The target is the RNA polymerase sigma factor SigS from Odoribacteraceae, or possibly one domain of it. The site is a helical surface in its C-terminal part, mixing hydrophobic and charged residues.

Target sequence: MGSQPITSFWGQDENKVFRYLYNKYAATLRYFSAKYLDNDDTIEDVIQDAFVNLWEKRDEFTSENAIKAYLYKTVRSLSVDVIRRKDIVNRYAKKIIMEEDDREFFLENIIESEVFQMIQTVFNELTPACKEVYQLSLQGKSHEEISRLLNISVNTVKKHKNNANHYMRQRLKHVLAFLVYI

Starting 72-residue minibinder: SRLAERVKRLRRFARGGGGSILAVLVLAILAEALEDIEESEDDDDEDDEDDAEEFEELVERFLAIVERRARR

In silico complex, binder last:
Amino acid sequence: MGSQPITSFWGQDENKVFRYLYNKYAATLRYFSAKYLDNDDTIEDVIQDAFVNLWEKRDEFTSENAIKAYLYKTVRSLSVDVIRRKDIVNRYAKKIIMEEDDREFFLENIIESEVFQMIQTVFNELTPACKEVYQLSLQGKSHEEISRLLNISVNTVKKHKNNANHYMRQRLKHVLAFLVYI
Amino acid sequence: SRLAERVKRLRRFARGGGGSILAVLVLAILAEALEDIEESEDDDDEDDEDDAEEFEELVERFLAIVERRARR
């Protein structure tokens, strides 16, 4: 039996890659699924089913971005199936089902989920000082205003802002690359 | 720059009821990152310039997608 010698994204240890993908994406996909479903046990079942489907189709994927896109589409499909199967009859569920095929709604939920993950991760990694400076800068405060508000020098404000912006640019670059891919 | 002006225009449109709170936040973060690139031009680090060019190219491709979909 010949193996494909070259180019499985999965490499030699498929279970290690699978655990990596689960650890990296499960929380974001739960947040995404929560746009459709309000029961945590049901959401977890959907996420598990999506990763089982990924495992079964793993040989079809050659890039992590393709896997990520597949997981979003699969979670959406499974979440909608749950709504239809439970015969949920309320205005919110009806609106979601009627907008299911709207690519704009799907894209907006992906963007929101990716931004949510980025914000959760990046702000936990910033020091409190960098976070405060960056948040005030996003509100439109000048360096001098931030300096007065936080009682730190203008040079310190610039250093914190530069550090935060370099880090944010790197994280945004990865998010933007995925969004352009899909 | 032109890219920063496009981001600011899209941010104003999103604030006018055309987008989510998180979309407005993303556009604000993009505007900050683009301004930071302009302020950092005094550093002659070639690695920073290559990273900045890559980032700006991705931003441009992303904005084209957003603007195309906004015209629907």

All structures and outcomes here are computed, and none is confirmed by experiment. Each mutant is compared with the reference, the best design so far. Residues numbered above 100 are the target's, and the rest are the binder's.

We begin with p.Arg69Lys on helix 3, where the arginine rests against Leu107. It is predicted to be neutral for binding and is not kept. Lys69 has no steady partner, while Asp51 gains a hydrogen bond to Gln170, so the Leu107 contact seems dispensable.

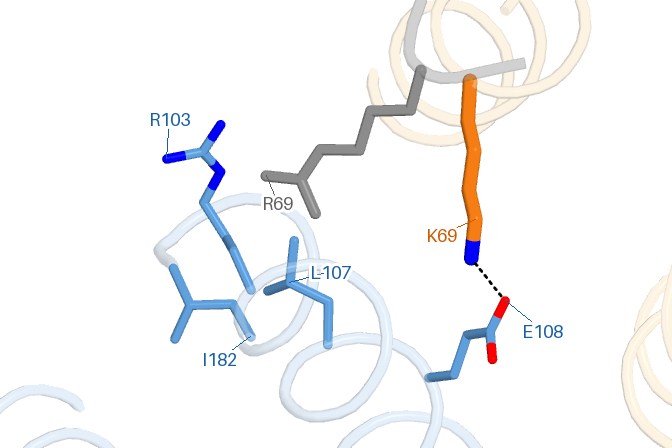
p.Arg69Lys near Leu107 and Glu108, with the old side chain gray, the new one orange and target residues blue. Only one of the repeated predictions is pictured each time, with dashes for its possible hydrogen bonds; a bond that most other predictions lack is treated as absent in the text.

In p.Ile29Leu + p.Leu30Phe + p.Ile37Leu, three helix 2 residues change. Ile29 touches Tyr134, Leu138, Met168 and Leu172, Leu30 touches Leu172 and Leu176, and Ile37 meets Arg169. Predicted binding is far worse, and the binder cannot be placed reliably. Phenylalanine may crowd the interface, but the mutations are not separated.

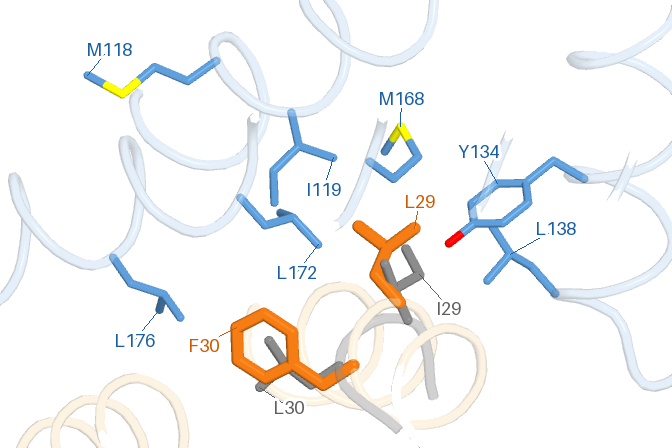
p.Ile29Leu + p.Leu30Phe with Tyr134, Leu138, Met168, Leu172 and Leu176.

Next is p.Glu32Thr + p.Phe55Tyr + p.Arg69Leu. Glu32 hydrogen-bonds to Ser137 and pairs with Lys161, Phe55 lies among Arg169, Leu172, Lys173 and Leu176, and Arg69 meets Leu107. Binding is expected to fall sharply. No dependable complex emerges, though shortening residue 32 or burying a hydroxyl at 55 could be costly.

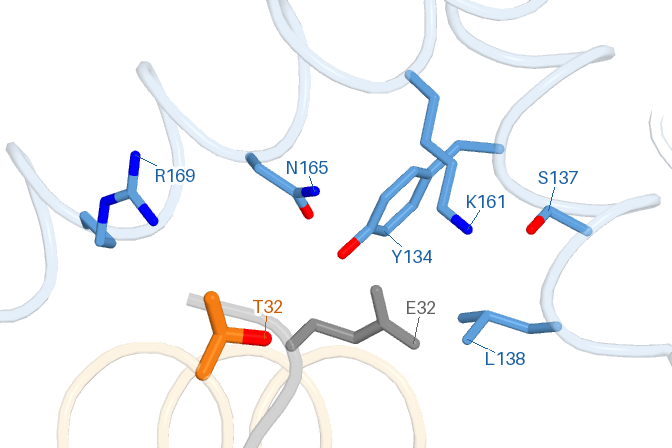
p.Glu32Thr with Tyr134, Ser137 and Lys161.

With p.Glu32Met + p.Glu54Asn + p.Val59Ile, the acids paired with Lys161 and Lys173 go, as does a valine grazing Leu176. This greatly reduces predicted binding. The binder's position is uncertain, so blaming the loss of two salt bridges is only a guess.

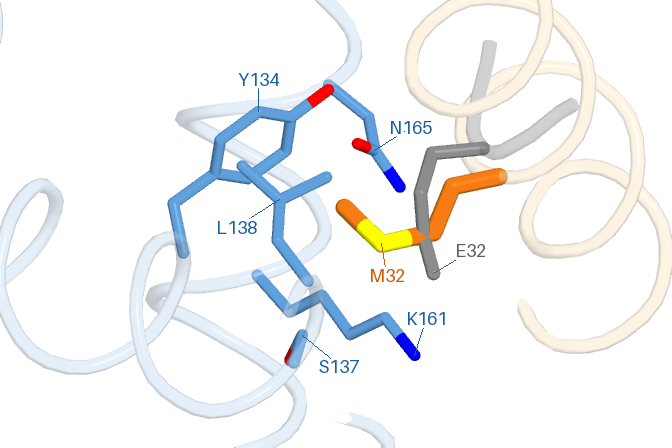
p.Glu32Met with Tyr134, Leu138 and Lys161.

The mutation p.Glu35Gln neutralizes a helix 2 residue with no steady target contact. Modelled binding stays level, and the reference stands. Glutamine finds no partner either, which probably explains the indifference.

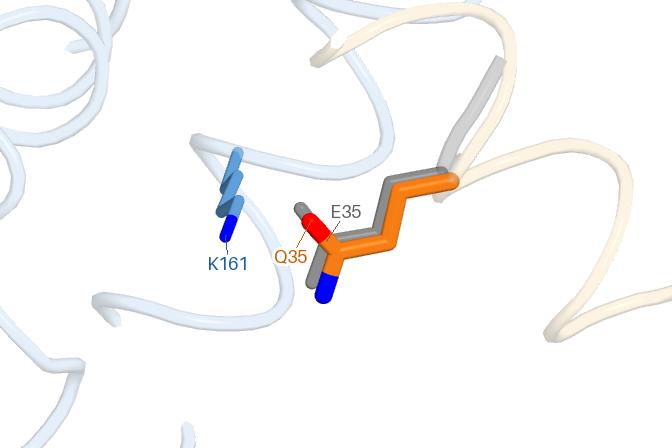
p.Glu35Gln near Lys161.

In p.Ile29His + p.Ser40Leu + p.Arg61Met, Ile29 gives up its hydrophobic seat, Ser40 has no regular partner, and Arg61 lies on Val180. The set is predicted to be highly detrimental. It gives no trustworthy arrangement to inspect, but a polar histidine among nonpolar side chains is a plausible cause.

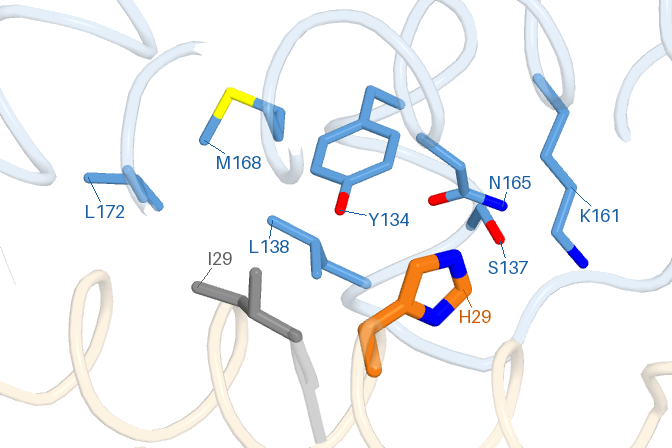
p.Ile29His with Tyr134, Leu138, Met168 and Leu172.

Now p.Leu30Ile moves the branch point of the side chain lying on Leu172 and Leu176. Computed binding is better, and this becomes the reference. Ile30 only grazes Leu172, and Ile29 loses it, but Glu32 gains Tyr134, and salt bridges form from Glu35 to Lys161 and Asp51 to Arg169. The benefit may come from how the helices settle.

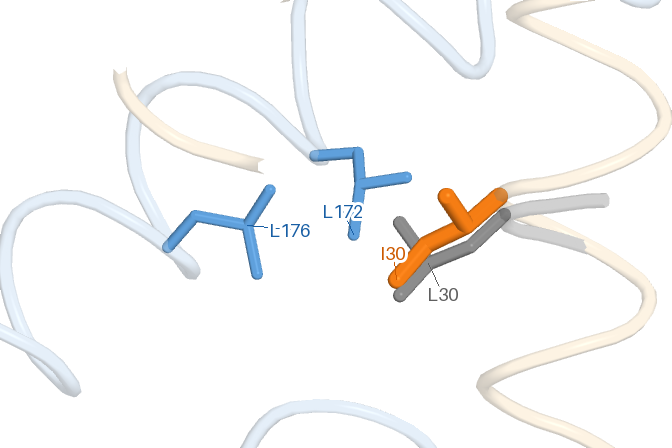
p.Leu30Ile with Leu172 and Leu176.

The charge reversal p.Glu67Arg falls on a helix 3 residue without steady target contact. Binding is expected to decrease greatly, and placement becomes unreliable. The contacts do not explain this.

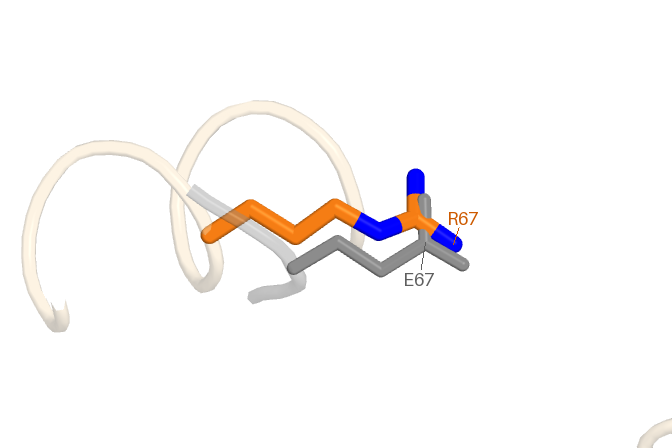
p.Glu67Arg laid onto the reference pose, with no target residue close enough to draw.

Take p.Leu22Thr + p.Ala33Val + p.Arg69Lys. Leu22 contacts Ile111, Glu112 and Val115, Ala33 scarcely reaches Asn165 and Arg169, and Arg69 now pairs with Glu104 near the like-charged Arg103. The trio boosts predicted binding and is carried forward. Thr22 keeps its neighbours, Val33 presses on Met168 and Arg169, Lys69 disengages, and the Glu35 bridge goes. Valine plausibly fills spare room, though its effect is not isolated.

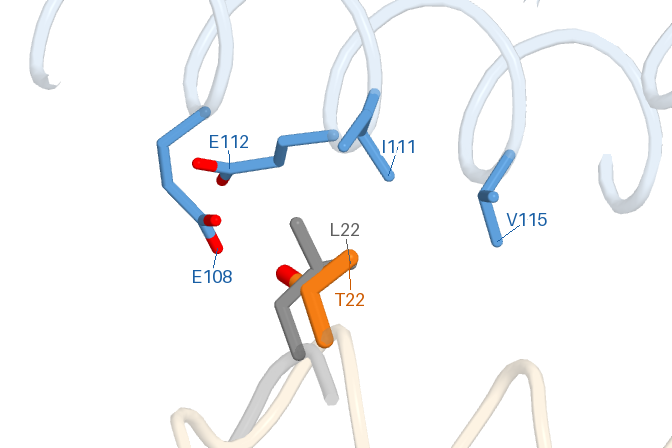
p.Leu22Thr with Ile111, Glu112 and Val115.

The mutant p.Glu32Asp + p.Asp48Glu + p.Glu54Pro alters the acids paired with Lys161, Arg169 and Lys173, respectively. Modelled binding drops. Asp32 keeps its polar bonds but leaves Tyr134, Glu48 and Pro54 hold nothing steadily, and Arg169 also loses Asp51 and Phe55. Lost charge pairs may combine with proline straining helix 3.

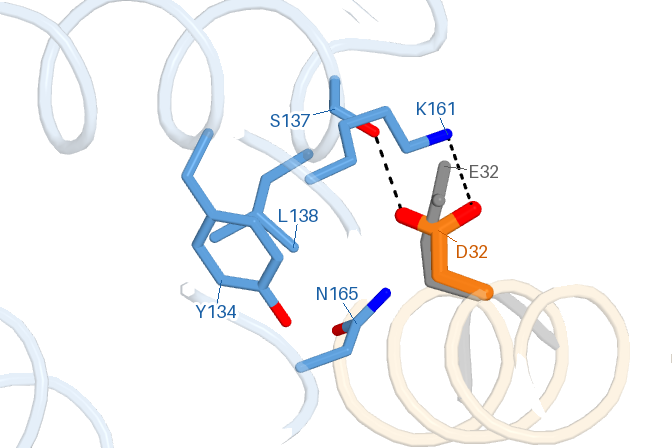
p.Glu32Asp with Tyr134, Ser137 and Lys161.

Further along helix 3 comes p.Leu58Thr + p.Phe62Trp + p.Ile65Val. Leu58 covers Lys173, Leu176 and Ala177, Phe62 covers Leu176 and Leu179, and Ile65 meets Val180. The change is predicted to be detrimental. Trp62 adds Val180, but Thr58 keeps only Leu176 and Val65 hardly reaches Val180, suggesting the smaller residues cover this patch poorly.

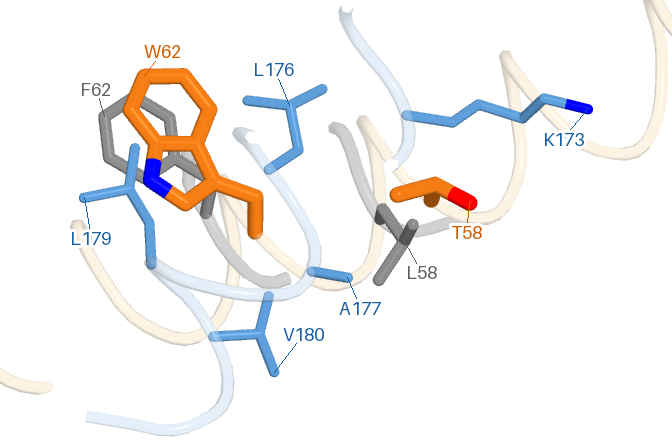
p.Leu58Thr + p.Phe62Trp with Lys173, Leu176, Leu179 and Val180.

Alone, p.Ile29Leu replaces a residue now against Ile119, Leu138 and Met168. Computed binding is equivalent, so the reference stays. Leucine keeps all three partners, which suggests it was not the main problem in the earlier mutant containing Phe30.

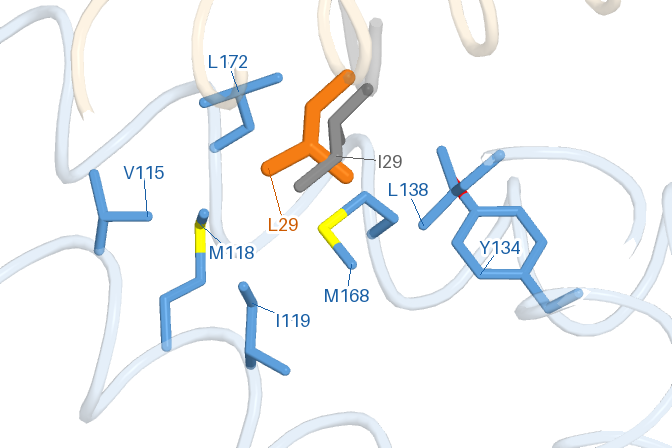
p.Ile29Leu with Ile119, Leu138 and Met168.

It returns in p.Ile29Leu + p.Glu32Met + p.Phe62Tyr, which also replaces the glutamate at Tyr134, Ser137 and Lys161 and the ring on Leu176 and Leu179. Binding is expected to increase, and all three enter the reference. Met32 lies across Tyr134, Ser137, Leu138 and Lys161, with a backbone hydrogen bond to Asn165. Leu29 adds Tyr134, Tyr62 keeps its partners, and Glu35 takes over the Lys161 bridge. Broader packing with the lysine still paired may be the reason, and methionine's earlier poor showing apparently depended on context.

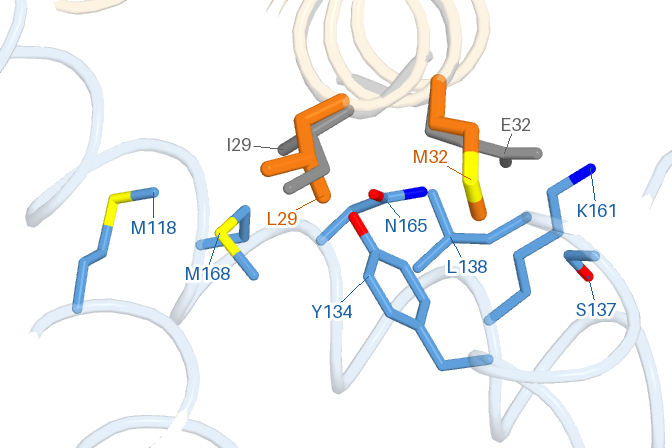
p.Ile29Leu + p.Glu32Met with Tyr134, Leu138, Lys161 and Asn165.

In p.Val26Leu + p.Asp43Ala + p.Tyr62Phe, the valine brushes Val115, the loop aspartate has no steady partner, and the tyrosine covers Leu176 and Leu179. This leaves predicted binding, and the reference, as they were. Leu26 reaches Val115 properly, but the Glu35 bridge goes. Phe62 keeps both leucines, so the hydroxyl looks unimportant.

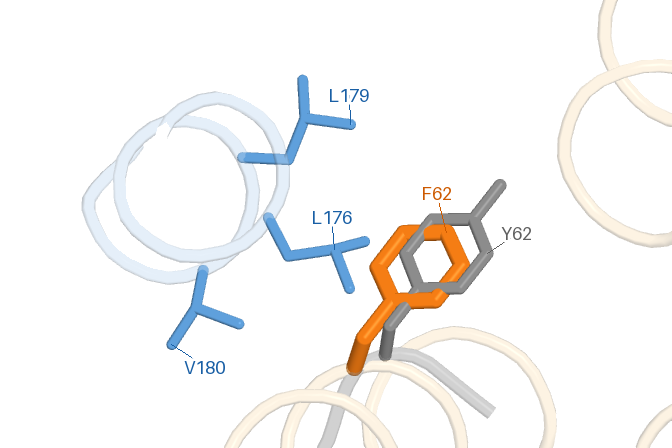
p.Tyr62Phe with Leu176, Leu179 and Val180.

With p.Ile37Asp, an acid replaces the isoleucine lying along Arg169. Modelled binding drops. Asp37 does form a salt bridge with Arg169, but Asp48 loses its own, while Thr22 leaves Val115 and Leu25 leaves Ile119. The binder seems to swap one bridge for another at the price of packing.

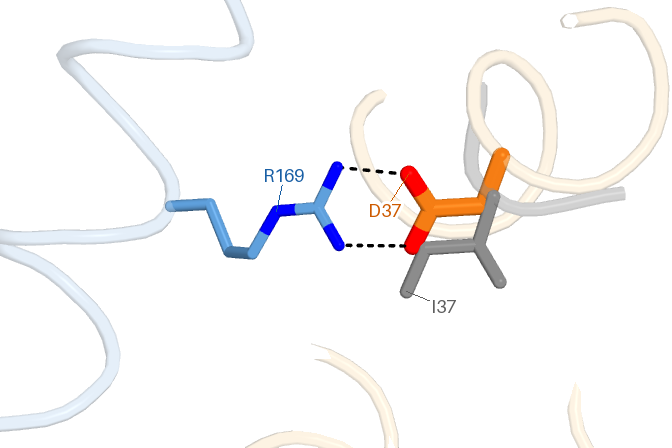
p.Ile37Asp with Arg169.

The mutant p.Val26Leu + p.Ala28Lys + p.Asp43Ala changes light contacts with Val115 and Leu138, plus the unengaged loop residue. It is predicted to be neutral and is not kept. Leu26 meets Val115, and Lys28 lies on Leu138 and hydrogen-bonds to its backbone. Losses at Asn165, Lys161 and Leu176 may cancel these gains.

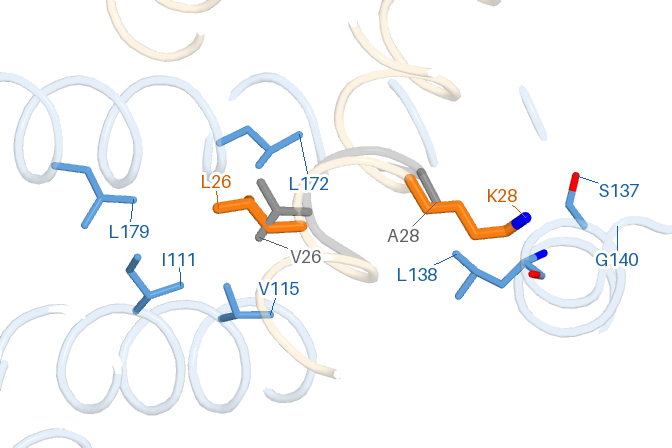
p.Val26Leu + p.Ala28Lys with Val115 and Leu138.

In p.Ala23Leu + p.Ala28Lys + p.Leu34Thr, Ala28 skims Leu138 and the other two have no steady target contact. Computed binding is worse. Lys28 engages as before, but Thr22 loses Val115 and Leu29 loses Leu138. Leu23 and Thr34 remain unengaged, so any harm from them is probably indirect.

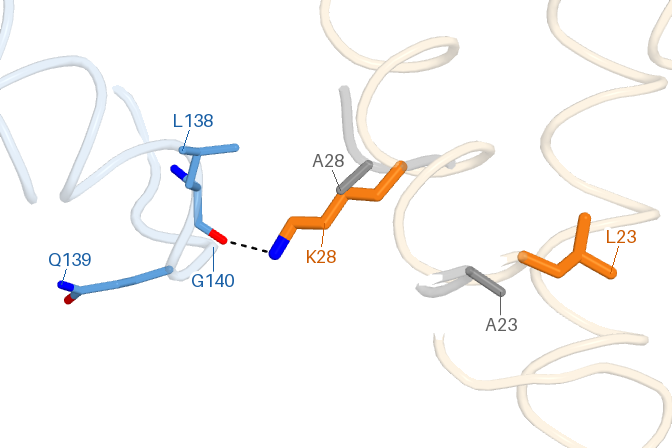
p.Ala23Leu + p.Ala28Lys with Leu138, Gln139 and Gly140.

Consider p.Leu25Met + p.Met32Gln + p.Asp51Asn. Leu25 touches Val115, Ile119 and Leu138, Met32 covers the patch around Tyr134, and Asp51 bridges Arg169 and Lys173. Binding is expected to decrease. Met25 keeps only Ile119, Gln32 hydrogen-bonds to Ser137 but leaves Lys161 and Asn165, and Asn51 offers just a hydrogen bond to Lys173. Thinner packing and lost charge could both contribute.

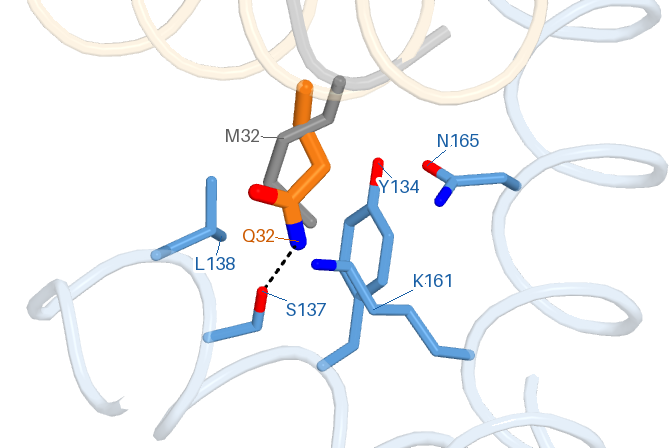
p.Met32Gln with Tyr134, Ser137, Leu138 and Lys161.

The best design carries p.Leu22Thr + p.Ile29Leu + p.Leu30Ile + p.Glu32Met + p.Ala33Val + p.Phe62Tyr + p.Arg69Lys. It is predicted to bind far better than the start, with a confidently modelled interface.

Final sequence: SRLAERVKRLRRFARGGGGSITAVLVLALIAMVLEDIEESEDDDDEDDEDDAEEFEELVERYLAIVERKARR

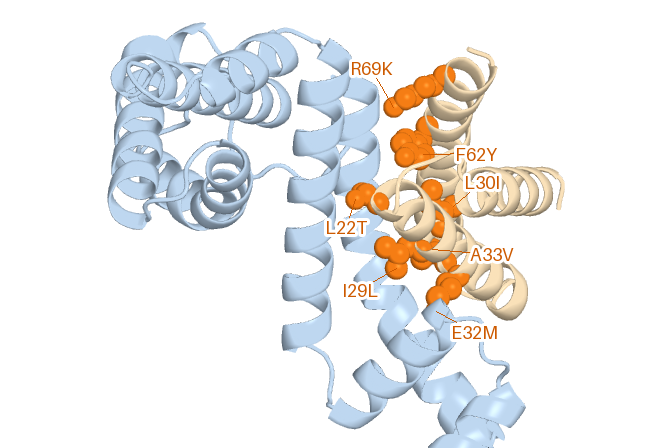
The final complex, target pale blue and binder pale orange, with side chains that differ from the start as orange spheres.

The predictions favor an aliphatic face on helix 2: Leu25 and leucine or isoleucine at 29 against Ile119 and Leu138, isoleucine at 30, and Ile37 along Arg169. Met32 over Tyr134 and Val33 on Met168 fit that picture, though each arrived with other mutations. On helix 3 they favor Phe55, Leu58, phenylalanine or tyrosine at 62, and Ile65 covering the target from Leu172 to Val180, with acids at 48, 51 and 54 facing Arg169 and Lys173.

They argue against aspartate at 37 and arginine at 67 and, less certainly, against histidine at 29, phenylalanine at 30, proline at 54, or smaller residues at 58 and 65. Extra contacts at 26 and 28 bring no predicted gain in the combinations tried, so a new contact should be weighed against what is lost elsewhere.